The target was a protein containing a TrmB transcription regulator N-terminal domain, from the TACK group of archaea.

Target sequence: MFNNIWRRSKLSLERVIKALERLGLTRIEAEVYVFTAKNGSQTILELCETLNYSKRQVNATLKTLIEEALITKKGNNYHAIPFEKALELLIEREKQEAQFVQERKEELLANWSKEK

The starting point was an 85-residue helical minibinder: SQEEKNKVILDPHKYRARRAALIMIVNGGSAADLYAFADALKRQKDEVLNAGPKAPKGAEREHVSKVYDAQIDIVRSYARDLEAD

The two are predicted to dock like this:
């Protein structure tokens, strides 16, 4: 019963998960974030059991999500920021990546013209 | 300020280093694999900074060094977490 419900929920959220992947998250990051945002705070063990990832995979994923400010830790519980906020942060990250390349574009073109 | 400008430019490199380390771990990489990656980044840093007349100098040199050091520190942090498990 619960596996069927989660499997159906994951299928209906596949477009959201894919959108987060297009914004730069790994698959496991997108799944961990979406599950936590949808279901409320989670422990590492709950994430491992529900999403079927190893503890080492979940630990590393939570570390990255915390460092990118998508998840916060309080004691042994992990909380996702609201999805609208997460989307804003990830879109801003992509804008910063594009701006970084744009600023280097003029430098790269100048260097290309000097090199033969 | 120059520090604020350098911090903004540094963030994309930090983000990419985190993703690289995470991808290695998700695909079964060991702490030794991550340390080897950090060591490779250190060798690349040394090659860039010791490239002779074309090596970065002054503020550019400091920025390049900070970018590499931030990436190395991130990868090593993930490796240390794996060792703690």
């Amino acid at each position: 019963m619960f596996n069927n419900i989660w499997r159906r929920s994951k299928l209906s959220l596949e477009r959201v998960i894919k959108a987060l992947e297009r914004l730069g998250l790994t698959r496991i990051e997108a799944e961990v974030y979406v599950f936590t945002a949808k279901n409320g705070s989670q422990t590492i063990l709950e994430l491992c059991e529900t999403l079927n990832y190893s503890k080492r995979q979940v630990n590393a994923t939570l570390k990255t999500l915390i460092e990118e400010a998508l998840i916060t830790k309080k004691g042994n519980n992990y909380h996702a920021i609201p999805f609208e906020k997460a989307l804003e942060l990830l879109i801003e990250r992509e804008k910063q990546e594009a701006q970084f390349v744009q600023e280097r574009k003029e430098e790269l073109l100048a260097n290309w013209s000097k090199e033969k | 300020s120059q520090e604020e400008k350098n911090k903004v430019i540094l963030d994309p490199h930090k983000y990419r280093a985190r993703r690289a380390a995470l991808i290695m771990i998700v695909n079964g990489g060991s702490a030794a694999d991550l340390y080897a990656f950090a060591d490779a980044l250190k060798r690349q840093k040394d090659e860039v900074l010791n490239a002779g007349p074309k090596a970065p100098k002054g503020a550019e040199r400091e920025h390049v060094s900070k970018v590499y050091d931030a990436q190395i520190d991130i990868v090593r942090s993930y490796a240390r977490d794996l060792e703690a498990d």

The target's site ran from a loop at Gly24 to Thr26, across a helix bearing Arg56, Ala60, Lys63, Thr64, Glu67 and Glu68, to another bearing Arg93, Glu97 and Phe100. The binder met it mainly with its first and third helices. All structures and binding effects described here came from computation, not experiment.

## Variant 1: I25K and K54M

Binder Ile25 rested against target Ala60 and hydrogen-bonded through its backbone to Arg56, while loop residue Lys54 had no lasting contact. Predicted affinity fell sharply relative to the starting design. No reliable complex emerged. A lysine near the target's positive Arg56 was a plausible cause, though neither change was tested alone.

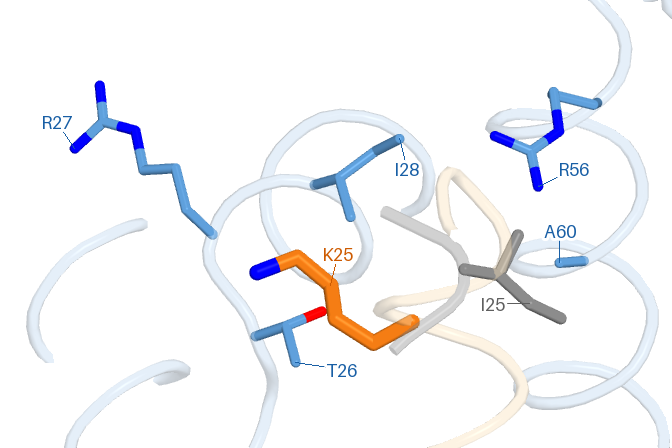
I25K, overlaid on the earlier pose, is shown with the old side chain gray, the new one orange and target residues, including Arg56 and Ala60, blue. Here and below, any dashes link polar atoms that lie close in one sampled model; the text goes by what most predictions agree on, which may be fewer bonds.

## Variant 2: I9E and S77N

In the binder's first helix, Ile9 grazed target Phe100; in its third, Ser77 hydrogen-bonded to target Lys63. The pair greatly underperformed the starting design in silico. With no dependable pose, the cause was unclear, although glutamate would be a poor partner for an aromatic ring.

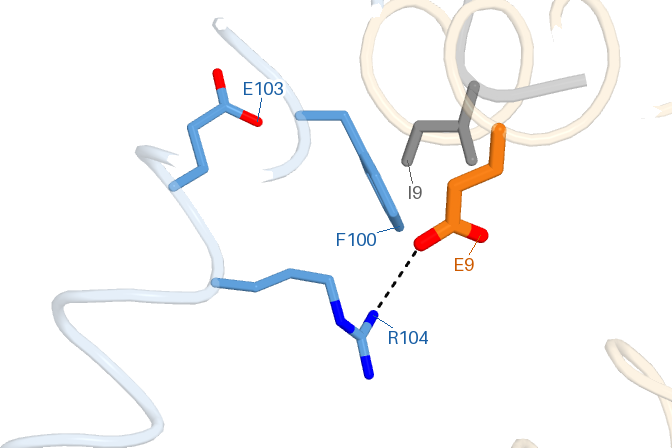
I9E is shown with target Phe100, Glu103 and Arg104.

## Variant 3: S77N

Here only binder Ser77, the hydrogen-bond partner of target Lys63, was changed. The result was expected to be a weaker binder than the starting design. Asn77 kept that bond and binder Tyr78 gained one to target Glu67, so the contacts did not explain the loss. Its smaller size suggested that I9E had added to the previous decline.

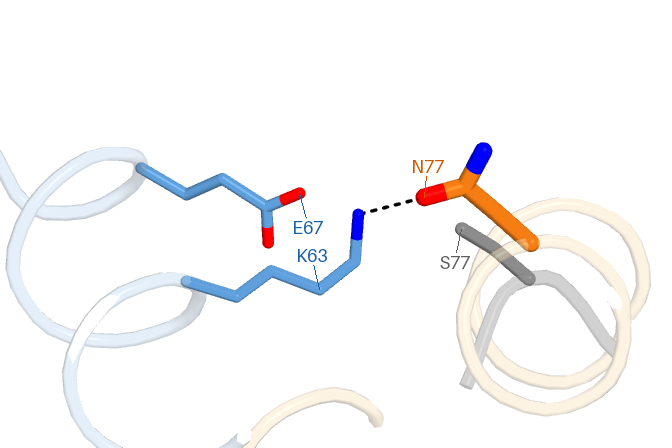
S77N is shown with target Lys63 and Glu67.

## Variant 4: I25V and S77D

These changes shortened binder Ile25, which lay on target Ala60, and put a negative charge in place of Ser77, beside target Lys63. Predicted affinity rose, and this variant became the current lead.

Val25 preserved the Ala60 packing and the backbone bond to Arg56. Binder Arg18 gained packing on target Thr64, and binder Gly28 a backbone bond to Arg56. Asp77 sat near the like-charged target Glu67, so the benefit may have come from a subtle resettling of the interface that could not be assigned to either change.

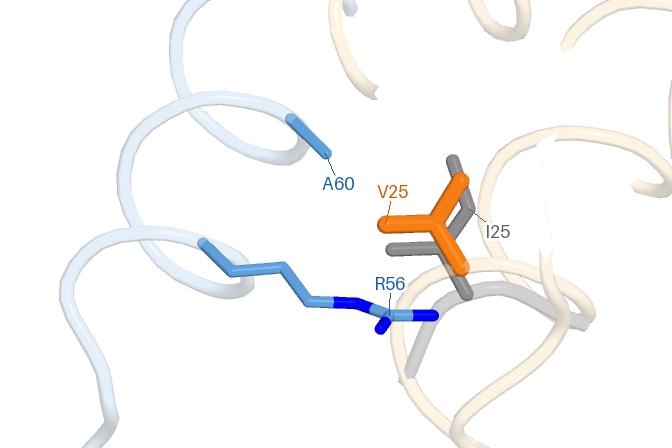
I25V is shown with target Arg56 and Ala60.

## Variant 5: I9T and D85Q

Binder Ile9 now brushed target Glu67, Glu68, Ala69 and Arg93, and the terminal Asp85 brushed Arg56. Changing both was predicted to weaken binding relative to the current lead. Gln85 packed on target Asn59, but Thr9 made no stable contact and binder Arg18 left Thr64. Removing a negative charge near Arg56 may also have mattered.

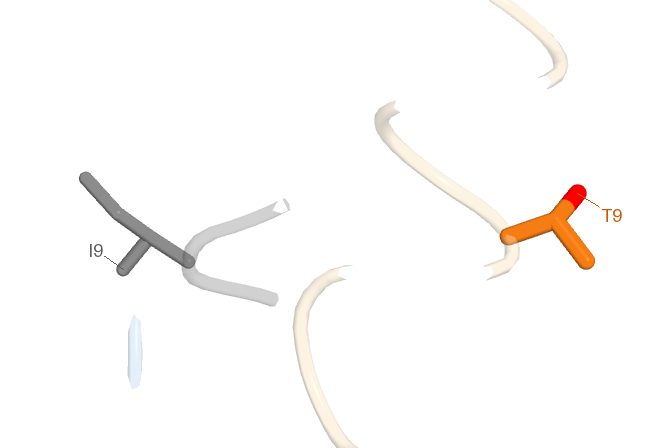
I9T is shown with the old binder overlaid on the new pose and no target residue near enough to draw.

## Variant 6: D39A and D85Q

Asp39, in the binder's second helix, had no persistent target contact, and Asp85 only skimmed target Arg56. This variant was expected to be a much weaker binder than the current lead. It could not be placed with confidence. Both variants carrying D85Q had lost ground, which cast suspicion on that change without isolating it.

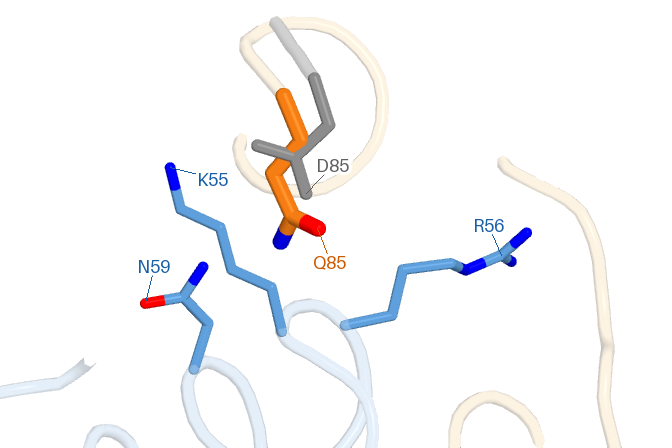
D85Q is shown with target Lys55, Arg56 and Asn59.

## Variant 7: Q2I and V26Y

Binder Gln2 made no regular contact, whereas Val26 packed against target Ile28 and formed a backbone hydrogen bond to Gln57. Predicted affinity fell steeply. No trustworthy pose remained, perhaps because tyrosine was too bulky for the space valine had filled, though Q2I could have contributed.

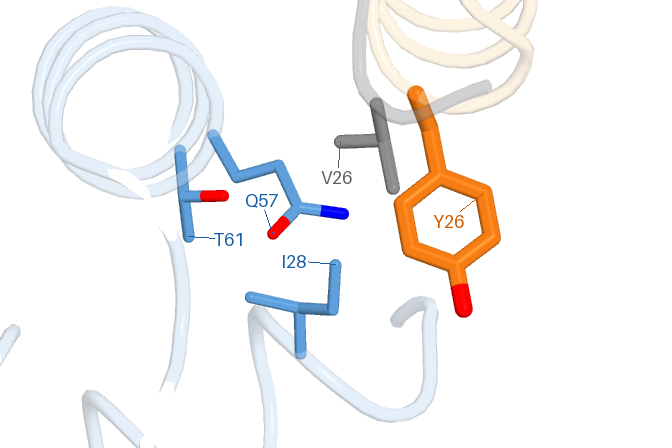
V26Y is shown with target Ile28, Gln57 and Thr61.

## Variant 8: I9E and R19L

Binder Ile9 touched the target only lightly. Arg19, near target Arg93, hydrogen-bonded to the target's Gly24 backbone and formed salt bridges with Glu29 and Glu68. In silico, the variant underperformed the current lead by a wide margin, and its binding mode was unresolved. Leucine could supply none of those polar bonds, but I9E may have shared the blame.

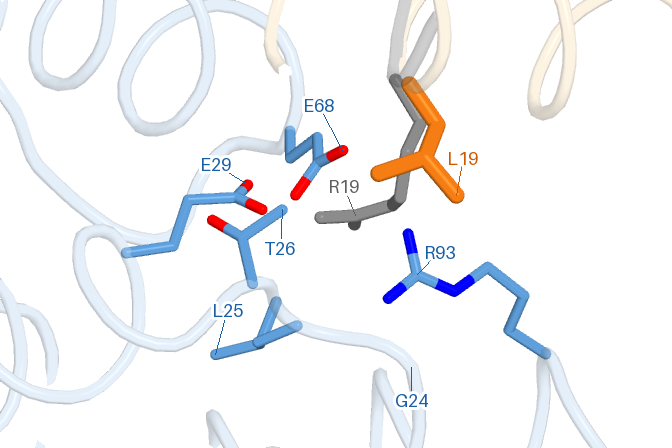
R19L is overlaid on the earlier pose, with target Gly24, Glu29, Glu68 and Arg93.

## Variant 9: D77K

This change reversed the charge of binder Asp77, which lay close to target Glu67. It was predicted to weaken binding severely, and no credible complex formed. Although lysine might have paired with Glu67, repulsion from the neighboring target Lys63 may have counted for more.

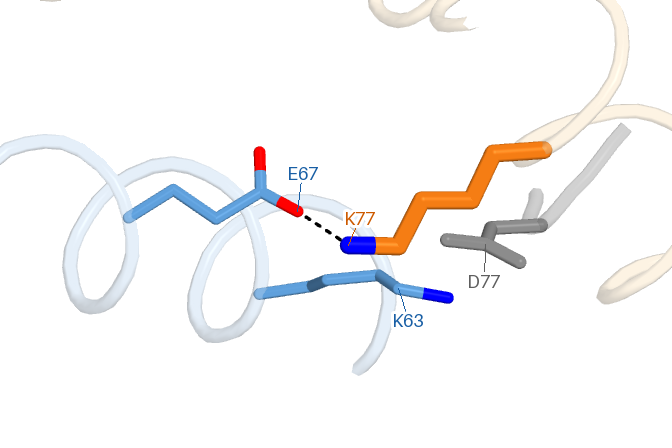
D77K is shown with target Lys63 and Glu67.

## Variant 10: P12I

Pro12, in the binder's first helix, lay against target Glu97. With isoleucine there, predicted affinity fell far below that of the current lead. The pose was too uncertain to show why, though replacing a rigid proline can alter the backbone as well as the packing.

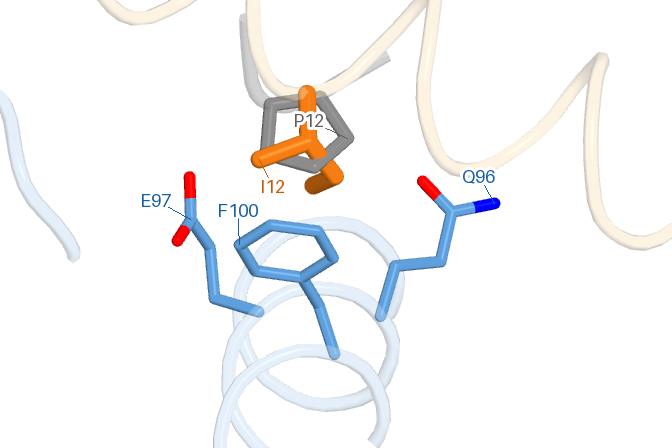
P12I is shown with target Gln96, Glu97 and Phe100.

## Variant 11: Y15R

Binder Tyr15 hydrogen-bonded to the target's Gly24 backbone and leaned on Arg93. The arginine variant outperformed the current lead in silico and replaced it.

Arg15 gave up the Gly24 bond but packed on target Glu68 and Arg93 and formed a salt bridge with Glu97, while binder Arg19 gained packing on Gly24. A long, positive side chain apparently suited this acidic patch well enough to offset the nearby Arg93.

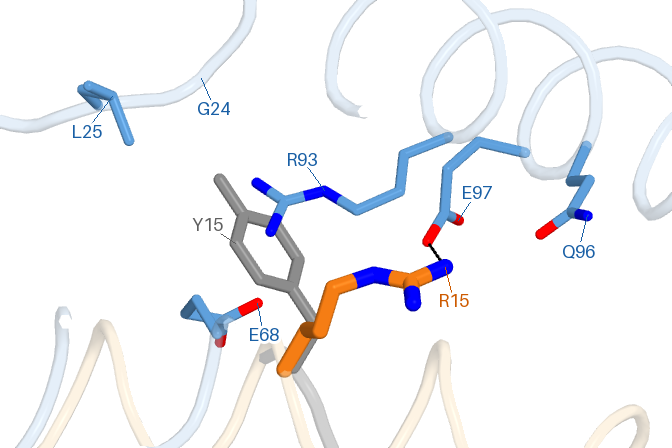
Y15R is shown with target Gly24, Glu68, Arg93 and Glu97.

## Variant 12: P12I and V25I

Binder Pro12 packed on target Glu97, and Val25 on Ala60. Changing both to isoleucine was predicted to strengthen binding, and this design became the current lead.

Ile12 spread across target Gln96, Glu97 and Phe100, while Ile25 kept Ala60 and made a backbone bond to Arg56. Binder Val8 and Ile9 settled onto Gln96 and Phe100, respectively. Binder Arg15 traded its Glu97 salt bridge for a hydrogen bond to Gln96, and Arg19 lost its Gly24 packing. Broader nonpolar contact probably helped. Given the earlier result with P12I, any benefit from it seemed to depend on Arg15, Ile25 or both.

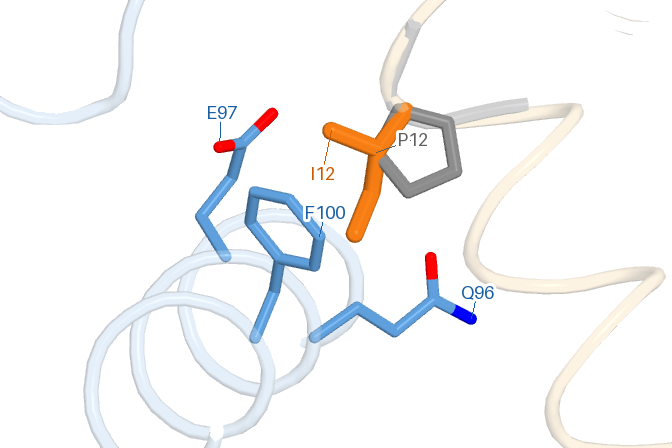
P12I is shown in this variant with target Gln96, Glu97 and Phe100.

## Variant 13: K5H and S30Y

Binder Lys5 grazed target Glu103, and Ser30, in a loop, grazed Arg56. The variant underperformed the current lead in silico. Both replacements made equally faint contacts, leaving the loss unexplained, although histidine would offer Glu103 less electrostatic attraction.

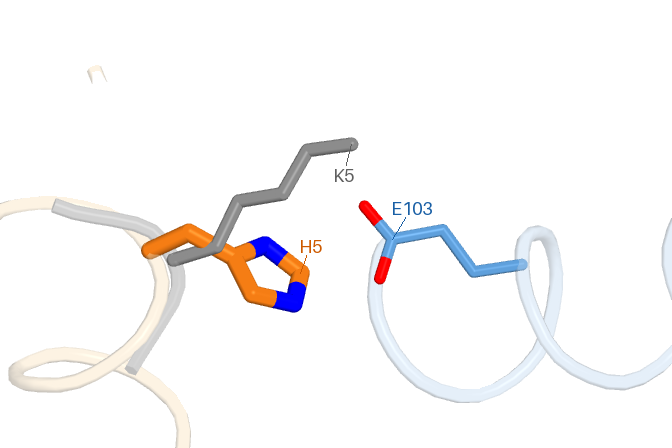
K5H is shown with target Glu103.

## Variant 14: I9T and D77S

In the current lead, binder Ile9 packed on target Phe100 and Asp77 formed a salt bridge with Lys63. Predicted affinity stayed about level, and the changes were not kept. Thr9 still met Phe100 and Ser77 hydrogen-bonded to Lys63, although binder Ile12 slipped off Gln96. Both replacements seemed adequate here, unless their effects cancelled.

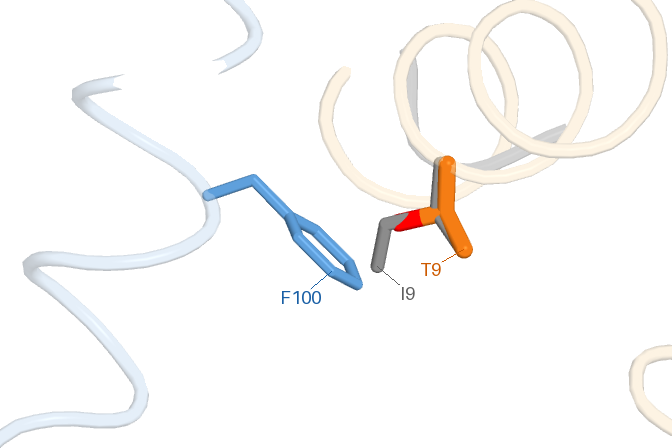
I9T is shown with target Phe100.

## Variant 15: V8T and S30M

Binder Val8 rested on target Gln96, and Ser30 lay just within reach of Arg56. This design was expected to be a weaker binder than the current lead. Thr8 retained the packing and Met30 added nothing, so the contacts offered no clear reason. As with S30Y, a bulkier residue may have suited the loop poorly.

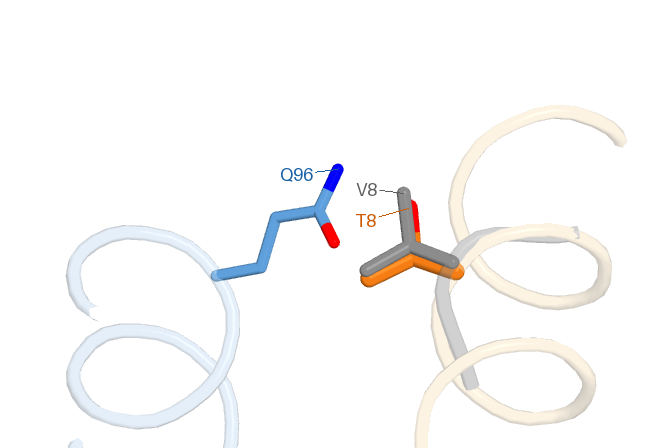
V8T is shown with target Gln96.

## Variant 16: I12S and Y78W

Binder Ile12 covered target Gln96, Glu97 and Phe100, while Tyr78 packed on Lys63 and hydrogen-bonded to Thr64. Predicted affinity fell markedly.

Ser12 packed on and hydrogen-bonded to Glu97 alone. Trp78 packed on Ala60, Lys63 and Thr64 but lacked the hydrogen bond. Binder Lys5 and Arg15 gained salt bridges to target Glu103 and Glu97, yet Arg15 lost Glu68 and Gln96, and Arg19 lost its bridge to Glu29. The new bridges apparently could not repay these losses, and either change might have been responsible.

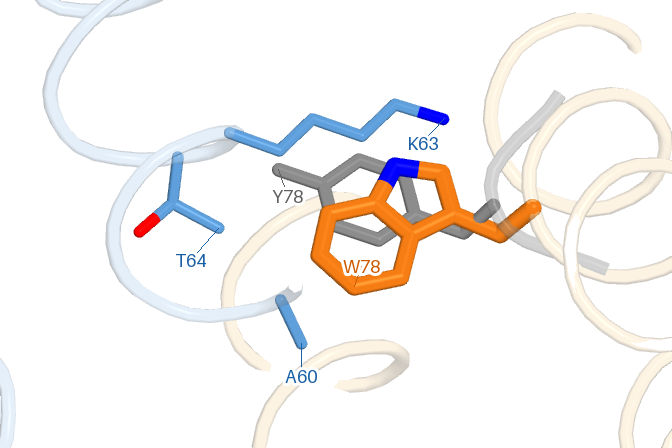
Y78W is shown with target Ala60, Lys63 and Thr64.

## What the predictions favored

The best design overall was variant 12, which carried P12I, Y15R and S77D, with Ile25 restored. It had a confidently modelled interface and far outperformed the starting design in silico.

Final sequence: SQEEKNKVILDIHKRRARRAALIMIVNGGSAADLYAFADALKRQKDEVLNAGPKAPKGAEREHVSKVYDAQIDIVRDYARDLEAD

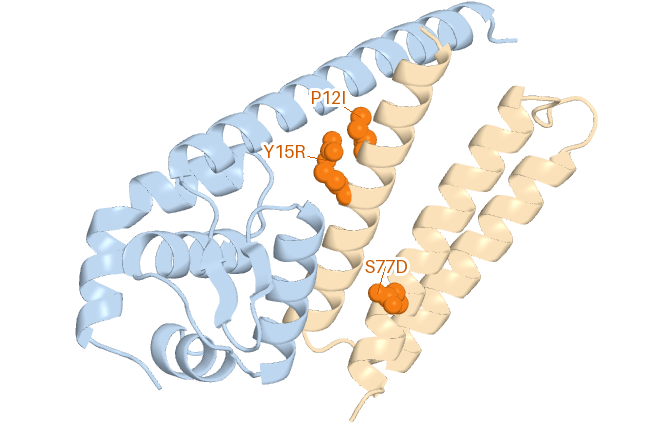
The final complex is shown with the target pale blue, the binder pale orange and side chains that differ from the start as orange spheres.

The predictions favored a first helix with nonpolar residues at both ends. Binder Val8, Ile9 and Ile12, joined by His13, covered the target's Gln96 to Phe100 surface, with isoleucine at 12 succeeding only alongside Arg15 and Ile25. Leu22, Ile23, Ile25 and Val26 packed around target Thr26, Ile28, Ala60 and Thr64. Between these groups, binder Arg15, Arg16, Arg18 and Arg19 faced the target's acidic Glu29, Glu67, Glu68 and Glu97.

On the third helix, the models favored aspartate or serine at 77, with Tyr78 and Asp81, around target Lys63 and Thr64. The clearest things to avoid were lysine and, less severely, asparagine at 77. Paired changes also argued, less directly, against glutamate at 9, serine at 12, leucine at 19, lysine at 25, bulky residues at 26, 30 or 78, and glutamine at 85.